Designing a minibinder against a bacterial PaaI family thioesterase

A methionine on a strand near the C-terminus marks this site on a bacterial PaaI family thioesterase, with an arginine two places along and another strand and a helix nearby. The binder was an 80-residue minibinder. All structures and binding outcomes here were computed, and none was measured.

Target sequence: MTNSGRFDGAAPMPARCLGLTTMHVEPGSVAISGRVDPEYDDDPECIHSLTSATLDVALDRAVRSTLDESHASAVIELTVRYARSFNSANGNLICRASVTQLSEHLGTASAHIVDADENRFVEADATCMIRRI

Starting binder: MKDVKVQLIFDLEGDGDPFLVRVNVEEEIIELFDEDGRLKEKINLRELSREEYNKLFDLFKKKSDEFRNYLVRKEYFVVR

Here is the predicted structure of the unmutated complex.
């Protein structure tokens, strides 16, 4: 259930606060899904901030899902591009993050947030440093 | 619709000006640029001793954790 390469269960705190409550992890890939909590519909800055935190966690987890438990990672570069606004009216959203490159000390990942029709709302990229514990 | 770019900005020594980070993953090189776009430092991760690498990682990890906490706490989030 909880090794870093595979996971099915509750999403981490930033995502749950936003309303994306379900997470699925496979080696190199993360999907976090749910509906934005209606409490935030009048607060787009909060949605943006929580979305950035959700993407940060998802991208880091995508990199970590390729590593065993003796390694740690840290996001050292994160770029988020907000293409379209969204809130609870957009229904179920899916945040997908995938590893794009790996080296001895670095991993990169890219992510997006889409709805069921694959309309893209947000895109992101991250680079992580990797360290053996 | 607006494109908004968010980047993490790091201060390697913990008390200086923020830097823009650019990474070459294949060469394992981190480049730090100041706000004027000037290259301030170029770090080849393969040339670092283990001790130097671990110190650099710890600095980046601390800043990454601080940034994530900032995003979560920003603007008086309502907790239910």
């Amino acid at each position: 259930m909880t090794n870093s390469g595979r996971f099915d269960g509750a999403a981490p705190m930033p995502a749950r606060c936003l309303g994306l409550t379900t997470m699925h992890v496979e080696p190199g890939s993360v999907a976090i899904s749910g509906r934005v909590d209606p409490e935030y519909d009048d607060d787009p800055e909060c949605i943006h901030s929580l979305t950035s935190a959700t993407l940060d966690v998802a991208l880091d987890r995508a990199v970590r899902s390729t590593l065993d438990e003796s390694h740690a990672s840290a996001v050292i570069e994160l770029t988020v591009r907000y293409a379209r606004s969204f809130n609870s009216a957009n229904g179920n959203l899916i945040c997908r993050a995938s590893v794009t490159q790996l080296s001895e000390h670095l991993g990169t990942a890219s992510a997006h947030i889409v709805d069921a029709d694959e309309n893209r709302f947000v895109e992101a990229d991250a680079t992580c440093m990797i360290r053996r514990i | 619709m607006k494109d908004v770019k968010v980047q993490l900005i790091f201060d390697l020594e913990g008390d200086g000006d923020p830097f823009l980070v650019r990474v070459n993953v294949e060469e394992e090189i981190i480049e730090l640029f100041d706000e004027d776009g000037r290259l301030k430092e170029k770090i080849n991760l393969r040339e670092l001793s283990r001790e130097e690498y671990n110190k650099l990682f710890d600095l980046f990890k601390k800043k990454s954790d601080e940034f994530r906490n900032y995003l979560v706490r920003k603007e008086y989030f309502v907790v239910r």

The binder's first strand ran along target residues 77 to 82, and its helix covered the target's Met129 and Arg131. Each mutant was compared with the parent sequence, the best design up to that point.

After E28Q+F77M, predicted affinity was about the same. Binder Gln28 gave up hydrogen bonds to the target's Ser103 and Glu104 but held the His105 backbone. It also removed a negative charge beside Glu104, perhaps an even trade. Binder position 77 had no steady contact either way.

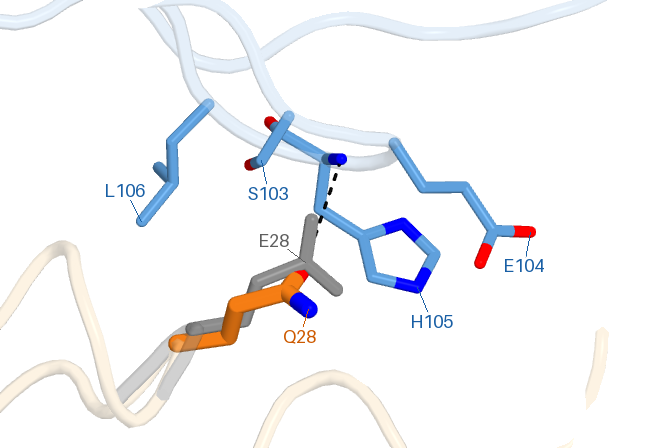
E28Q beside target Ser103 to Leu106, with the old side chain gray, the new one orange and target residues blue. Dashes in these pictures mark polar contacts in a single prediction; the text follows the consensus of the predictions, so the two can differ.

The E26A+L45D+L71F mutant was predicted to bind far less avidly than the parent sequence, and could not be placed reliably. Binder Glu26 had only grazed the target, whereas Leu45 had rested on target Leu106, and Leu71 on target Ser52 and Ala53. A carboxylate against leucine was a plausible culprit, though not isolated.

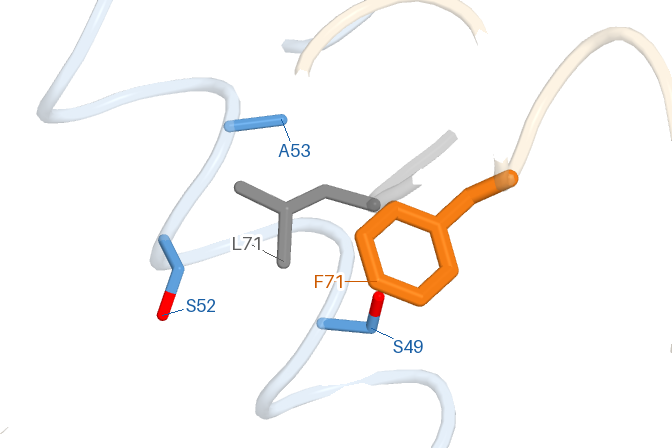
L71F laid onto the parent's pose, near target Ser49, Ser52 and Ala53.

K2Y+Q7K+Y53W seemed unfavorable to predicted binding. Binder Trp53 covered the same residues as tyrosine but, lacking the hydroxyl, lost the hydrogen bonds to the target's His105 and Ile130 backbone. Binder Lys7 dropped the hydrogen bond to target Glu77, while Tyr2 reached target His48. The lost polar contacts may have been the cost.

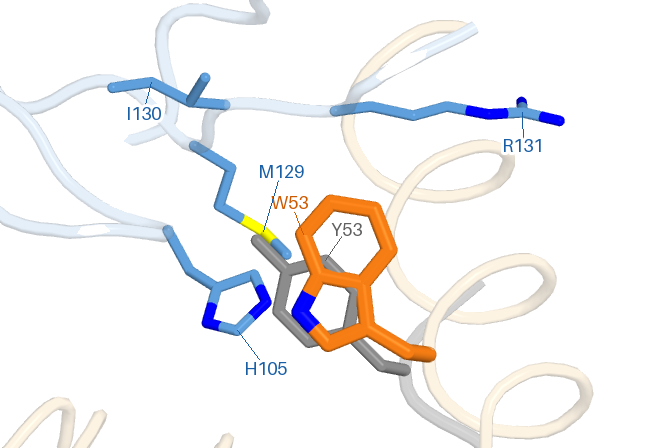
Y53W against target His105, Met129, Ile130 and Arg131.

By the model's account, V6Q+L45Y greatly diminished binding. Binder Tyr45 added the target's His105 and Met129 to its Leu106 contact. Binder Gln6, however, left target Val80, and its neighbors let go of target Thr79, Arg81 and Tyr82. Replacing a small, strand-favoring valine with a polar residue may have loosened that edge.

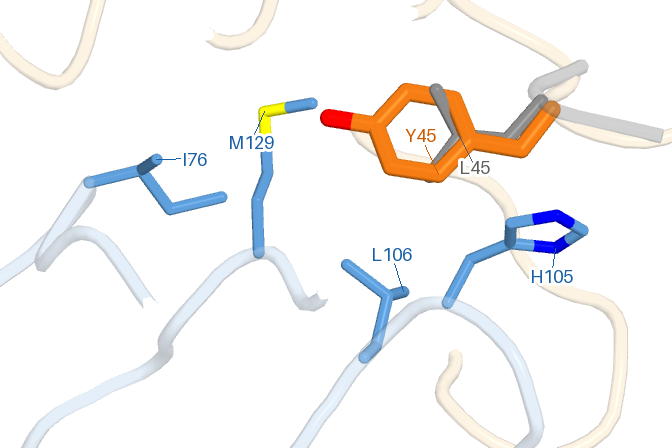
L45Y with target Ile76, His105, Leu106 and Met129.

Once E28K+F57M+D58M was introduced, the design became a far weaker predicted binder, with no dependable pose. Binder Phe57 had bridged the target's Ala72 to Ala74 and Met129 to Arg131, Asp58 had paired with target Arg131, and Glu28 had held the loop around target His105. The blame could not be divided.

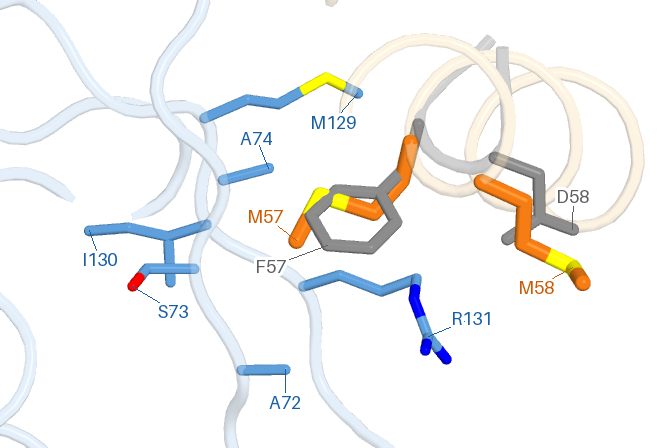
F57M+D58M by target Ala72 to Ala74 and Met129 to Arg131.

The F57D+L71M mutant seemed to bind far less strongly in the prediction, again without a trustworthy pose. Aspartate at binder position 57 would put a short, charged group where a ring had covered the target's Ala74 and Met129. That probably mattered more than the conservative change at 71.

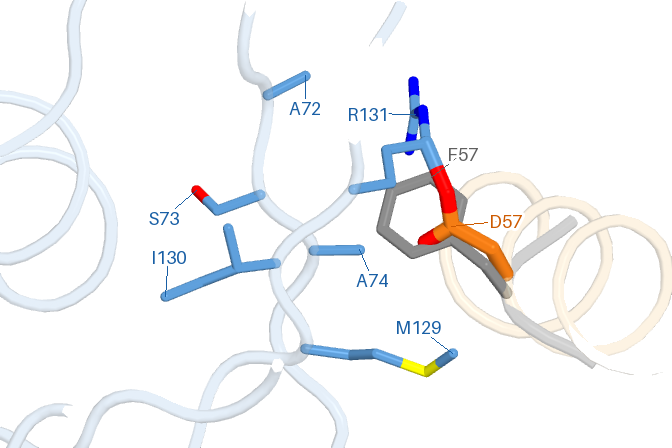
F57D by target Ala72 to Ala74 and Met129 to Arg131.

After Y53S+S64V, computed affinity was much lower. Binder Ser53 only brushed target Met129, giving up both the tyrosine's broad packing and its backbone hydrogen bonds. Binder Val64 gained a closer fit to target Val75, apparently too little to compensate.

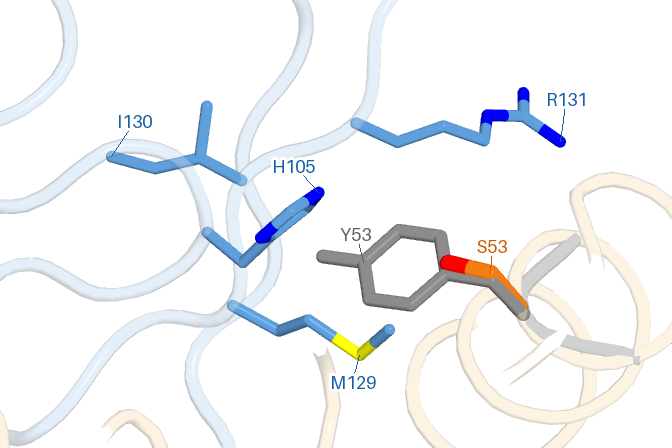
Y53S facing target His105, Met129, Ile130 and Arg131.

The N54R+K61N+L71Y mutant was expected to bind less avidly. Binder Arg54 put a positive charge beside target Arg131 in place of a hydrogen bond, and binder Asp58 lost its salt bridge there, suggesting repulsion. Binder Asn61 still met target Ala74, while Tyr71 touched target Ser49 but left Ser52 and Ala53.

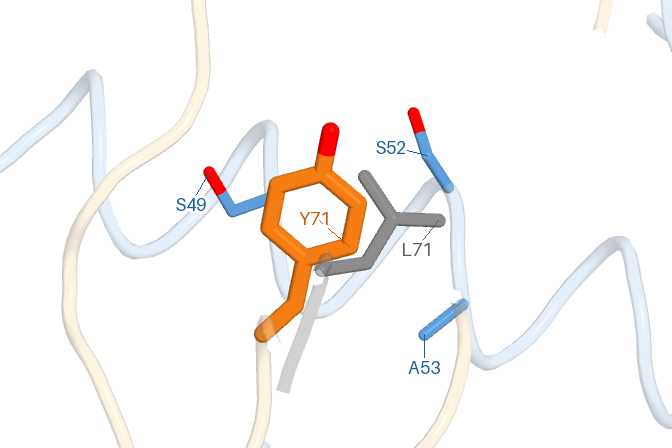
L71Y near target Ser49, Ser52 and Ala53.

L8Y+N54Q+R68E appeared inconsequential for predicted binding. Binder Gln54 kept the hydrogen bond to target Arg131, and Tyr8 made no lasting contact. Binder Glu68 traded salt bridges with the target's Asp56 and Asp60 for a like charge near Asp56, and the bridge from binder Asp58 went too. The contacts did not explain why this was tolerated.

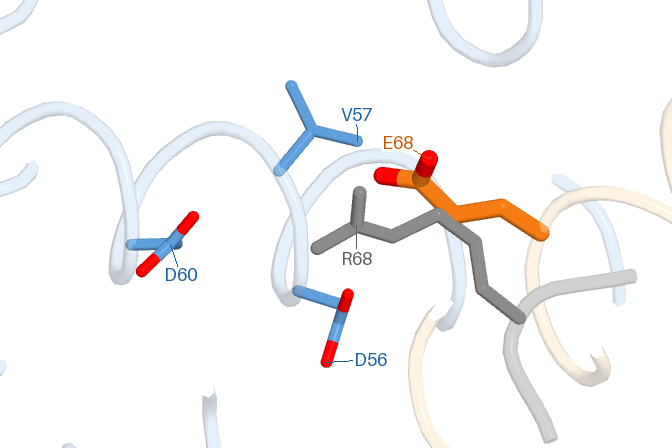
R68E with target Asp56, Val57 and Asp60.

According to the model, F57M+V78K+R80S likely diminished binding. Binder Met57 reached the same target residues as phenylalanine, and binder positions 78 and 80 made no steady contact before or after. A flexible chain may have filled the space less well than a ring, although an indirect effect of the other mutations remained possible.

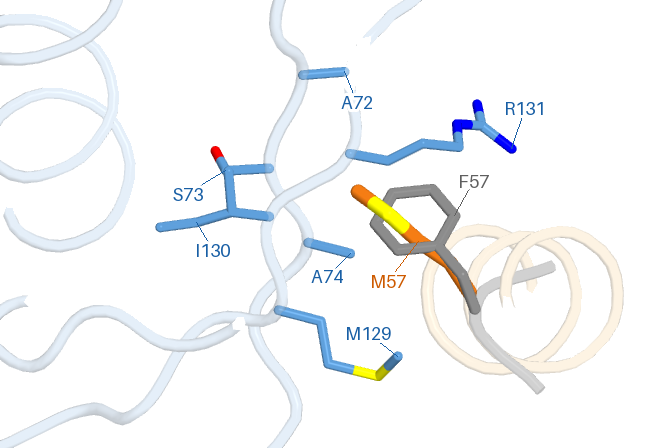
F57M against target Ala72 to Ala74 and Met129 to Arg131.

With K5E+N54D, the design became a tighter predicted binder, and this mutant became the parent sequence. Binder Glu5 lay on target Thr79 as lysine had, and Asp54 stayed against target Arg131 but lost the hydrogen bond. The contacts hardly explained the gain, though added negative charge near the target's Arg81 and Arg131 could have helped.

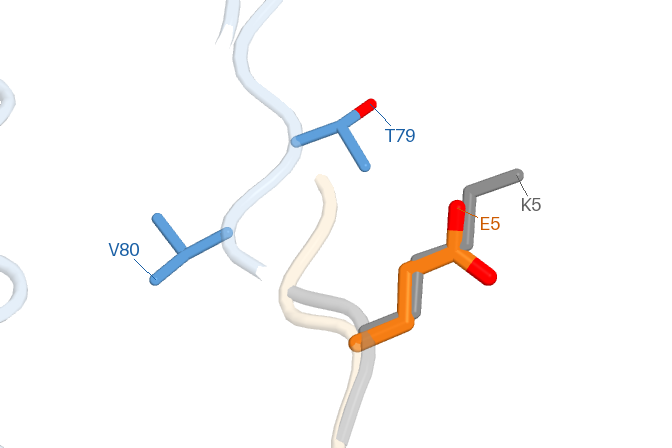
K5E beside target Thr79 and Val80.

The K2Y+S64I+K74G mutant seemed to bind more strongly in the model, and it became the parent sequence in turn. Binder Tyr2 settled against target Arg84. Binder Ile64 exchanged a hydrogen bond to the target's Val75 backbone for packing against Val75 and Asp56, while Gly74 made no steady contact. Binder Gln7 also gained a hydrogen bond to target Thr79. Fuller packing was a reasonable explanation, but no single mutation could be credited.

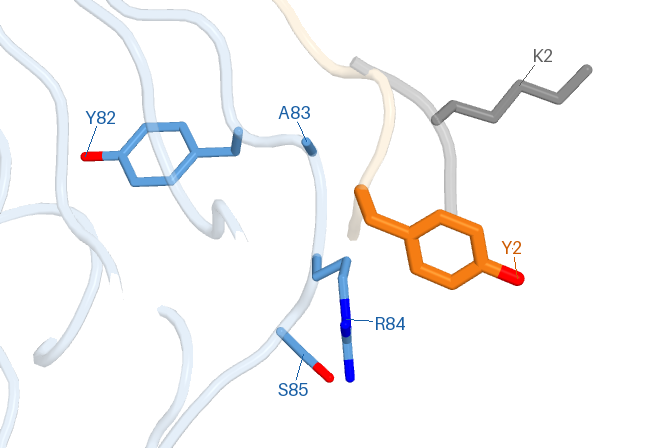
K2Y near target Tyr82, Ala83, Arg84 and Ser85.

After Y2H+E28Y+R50S, predicted affinity was essentially unchanged, and the parent sequence stayed. Binder His2 lost target Arg84, while Tyr28 kept hydrogen bonds to the target's Ser103 and His105 backbone. Tyr28 and binder Ser50 also removed like charges near the target's Glu104 and Arg132, respectively, which may have offset the losses.

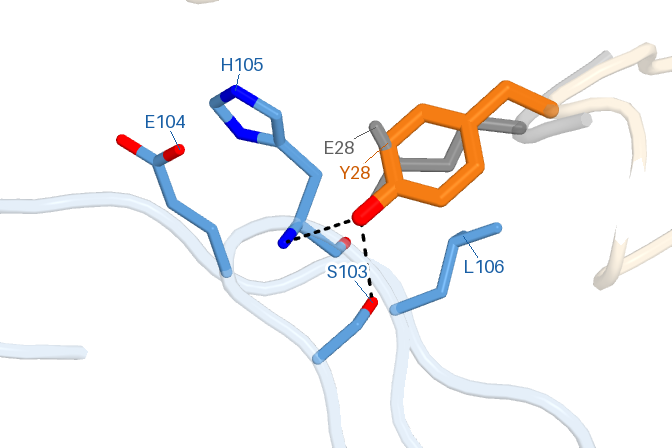
E28Y beside target Ser103 to Leu106.

The V6I+Q7K mutant was predicted to bind less avidly. Binder Ile6 kept its backbone pairing with target Val80, but its side chain shifted to target Tyr82. Binder Lys7 lost the hydrogen bond to target Thr79. Both mutants carrying Q7K had now lost a side-chain hydrogen bond and fared worse, hinting that glutamine suited this position.

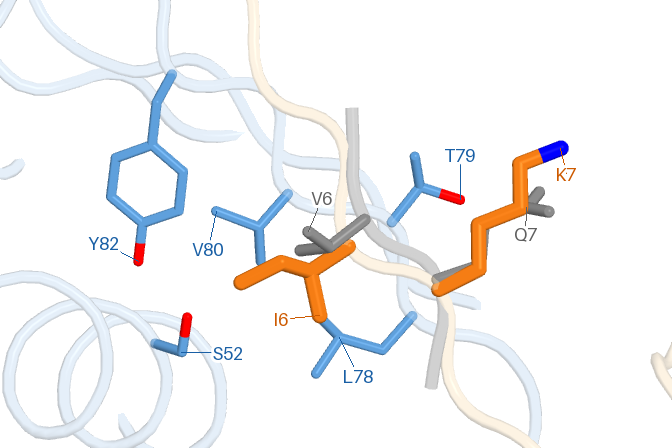
V6I+Q7K with target Ser52, Leu78, Thr79, Val80 and Tyr82.

K61Y+I64S+F77E looked unfavorable to computed binding. Binder Tyr61 still met target Ala74, and Ser64 regained its hydrogen bond to the target's Val75 backbone at the expense of packing. Binder Phe77, which in this parent lay against the target's Ser52 and Leu78, lost both contacts as glutamate. Reduced hydrophobic burial probably contributed.

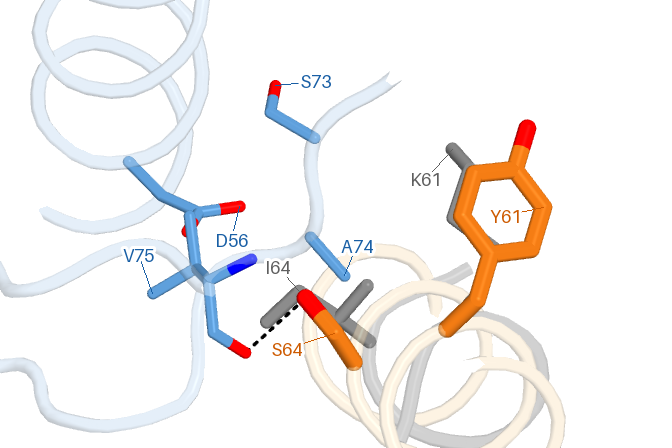
K61Y+I64S near target Asp56, Ser73, Ala74 and Val75.

From the model's output, E5F+R22I+D54N sharply diminished binding, leaving no credible pose. In the parent, binder Glu5 lay against the target's Thr79 and Arg81, Arg22 skimmed target Glu77, and Asp54 now formed a salt bridge with target Arg131. Both acids near arginines were removed, but the starting design had docked without either, so that alone did not explain the collapse.

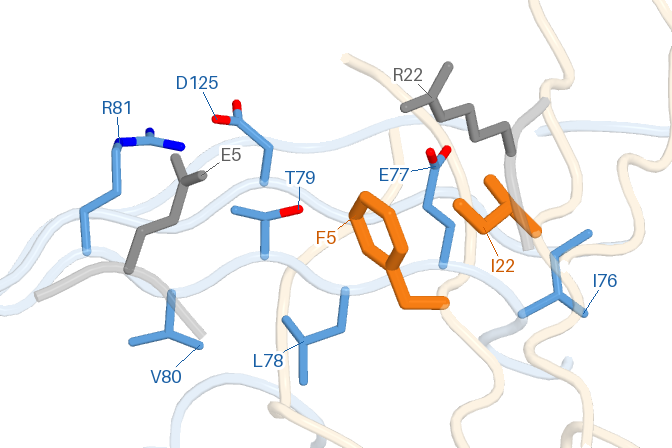
E5F+R22I laid onto the parent's pose, by target Ile76 to Arg81 and Asp125.

The best design carried K2Y+K5E+N54D+S64I+K74G. It was predicted to bind far better than the starting binder, with a confidently modelled interface.

Final binder: MYDVEVQLIFDLEGDGDPFLVRVNVEEEIIELFDEDGRLKEKINLRELSREEYDKLFDLFKKKIDEFRNYLVRGEYFVVR

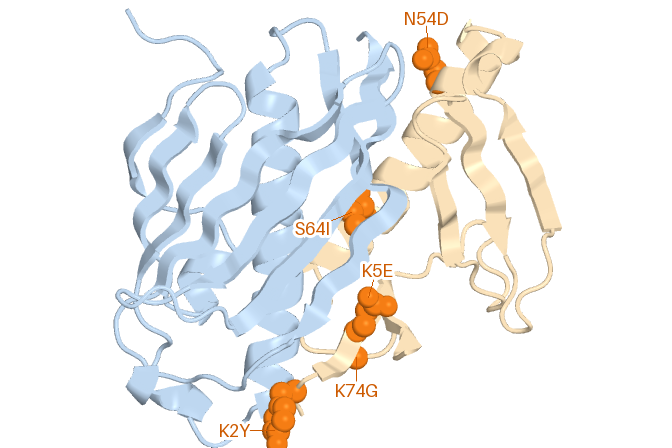
The final complex, with the target pale blue, the binder pale orange and side chains that differ from the start as orange spheres.

The predictions favored a binder that paired its first strand with the target's Leu78, Val80 and Tyr82, using valine at binder position 6 and glutamine at 7. They favored hydrophobic cover over the target's Ile76, Leu106 and Met129, centered on binder Phe57 and on Tyr53, whose ring packed while its hydroxyl could reach target backbone. Leu45, Ile64 and Phe77 extended the binder's nonpolar surface. Acids at binder positions 5, 54 and 58 appeared to suit the target's Arg81 and Arg131, while binder position 28 accepted glutamate, glutamine or tyrosine. Since mutations always came in groups, these preferences remained inferences. The predictions argued against small or charged replacements for the two central aromatics, tryptophan at 53, polar residues at 6, lysine at 7, aspartate or tyrosine at 45, and positive charge facing the target's Arg131.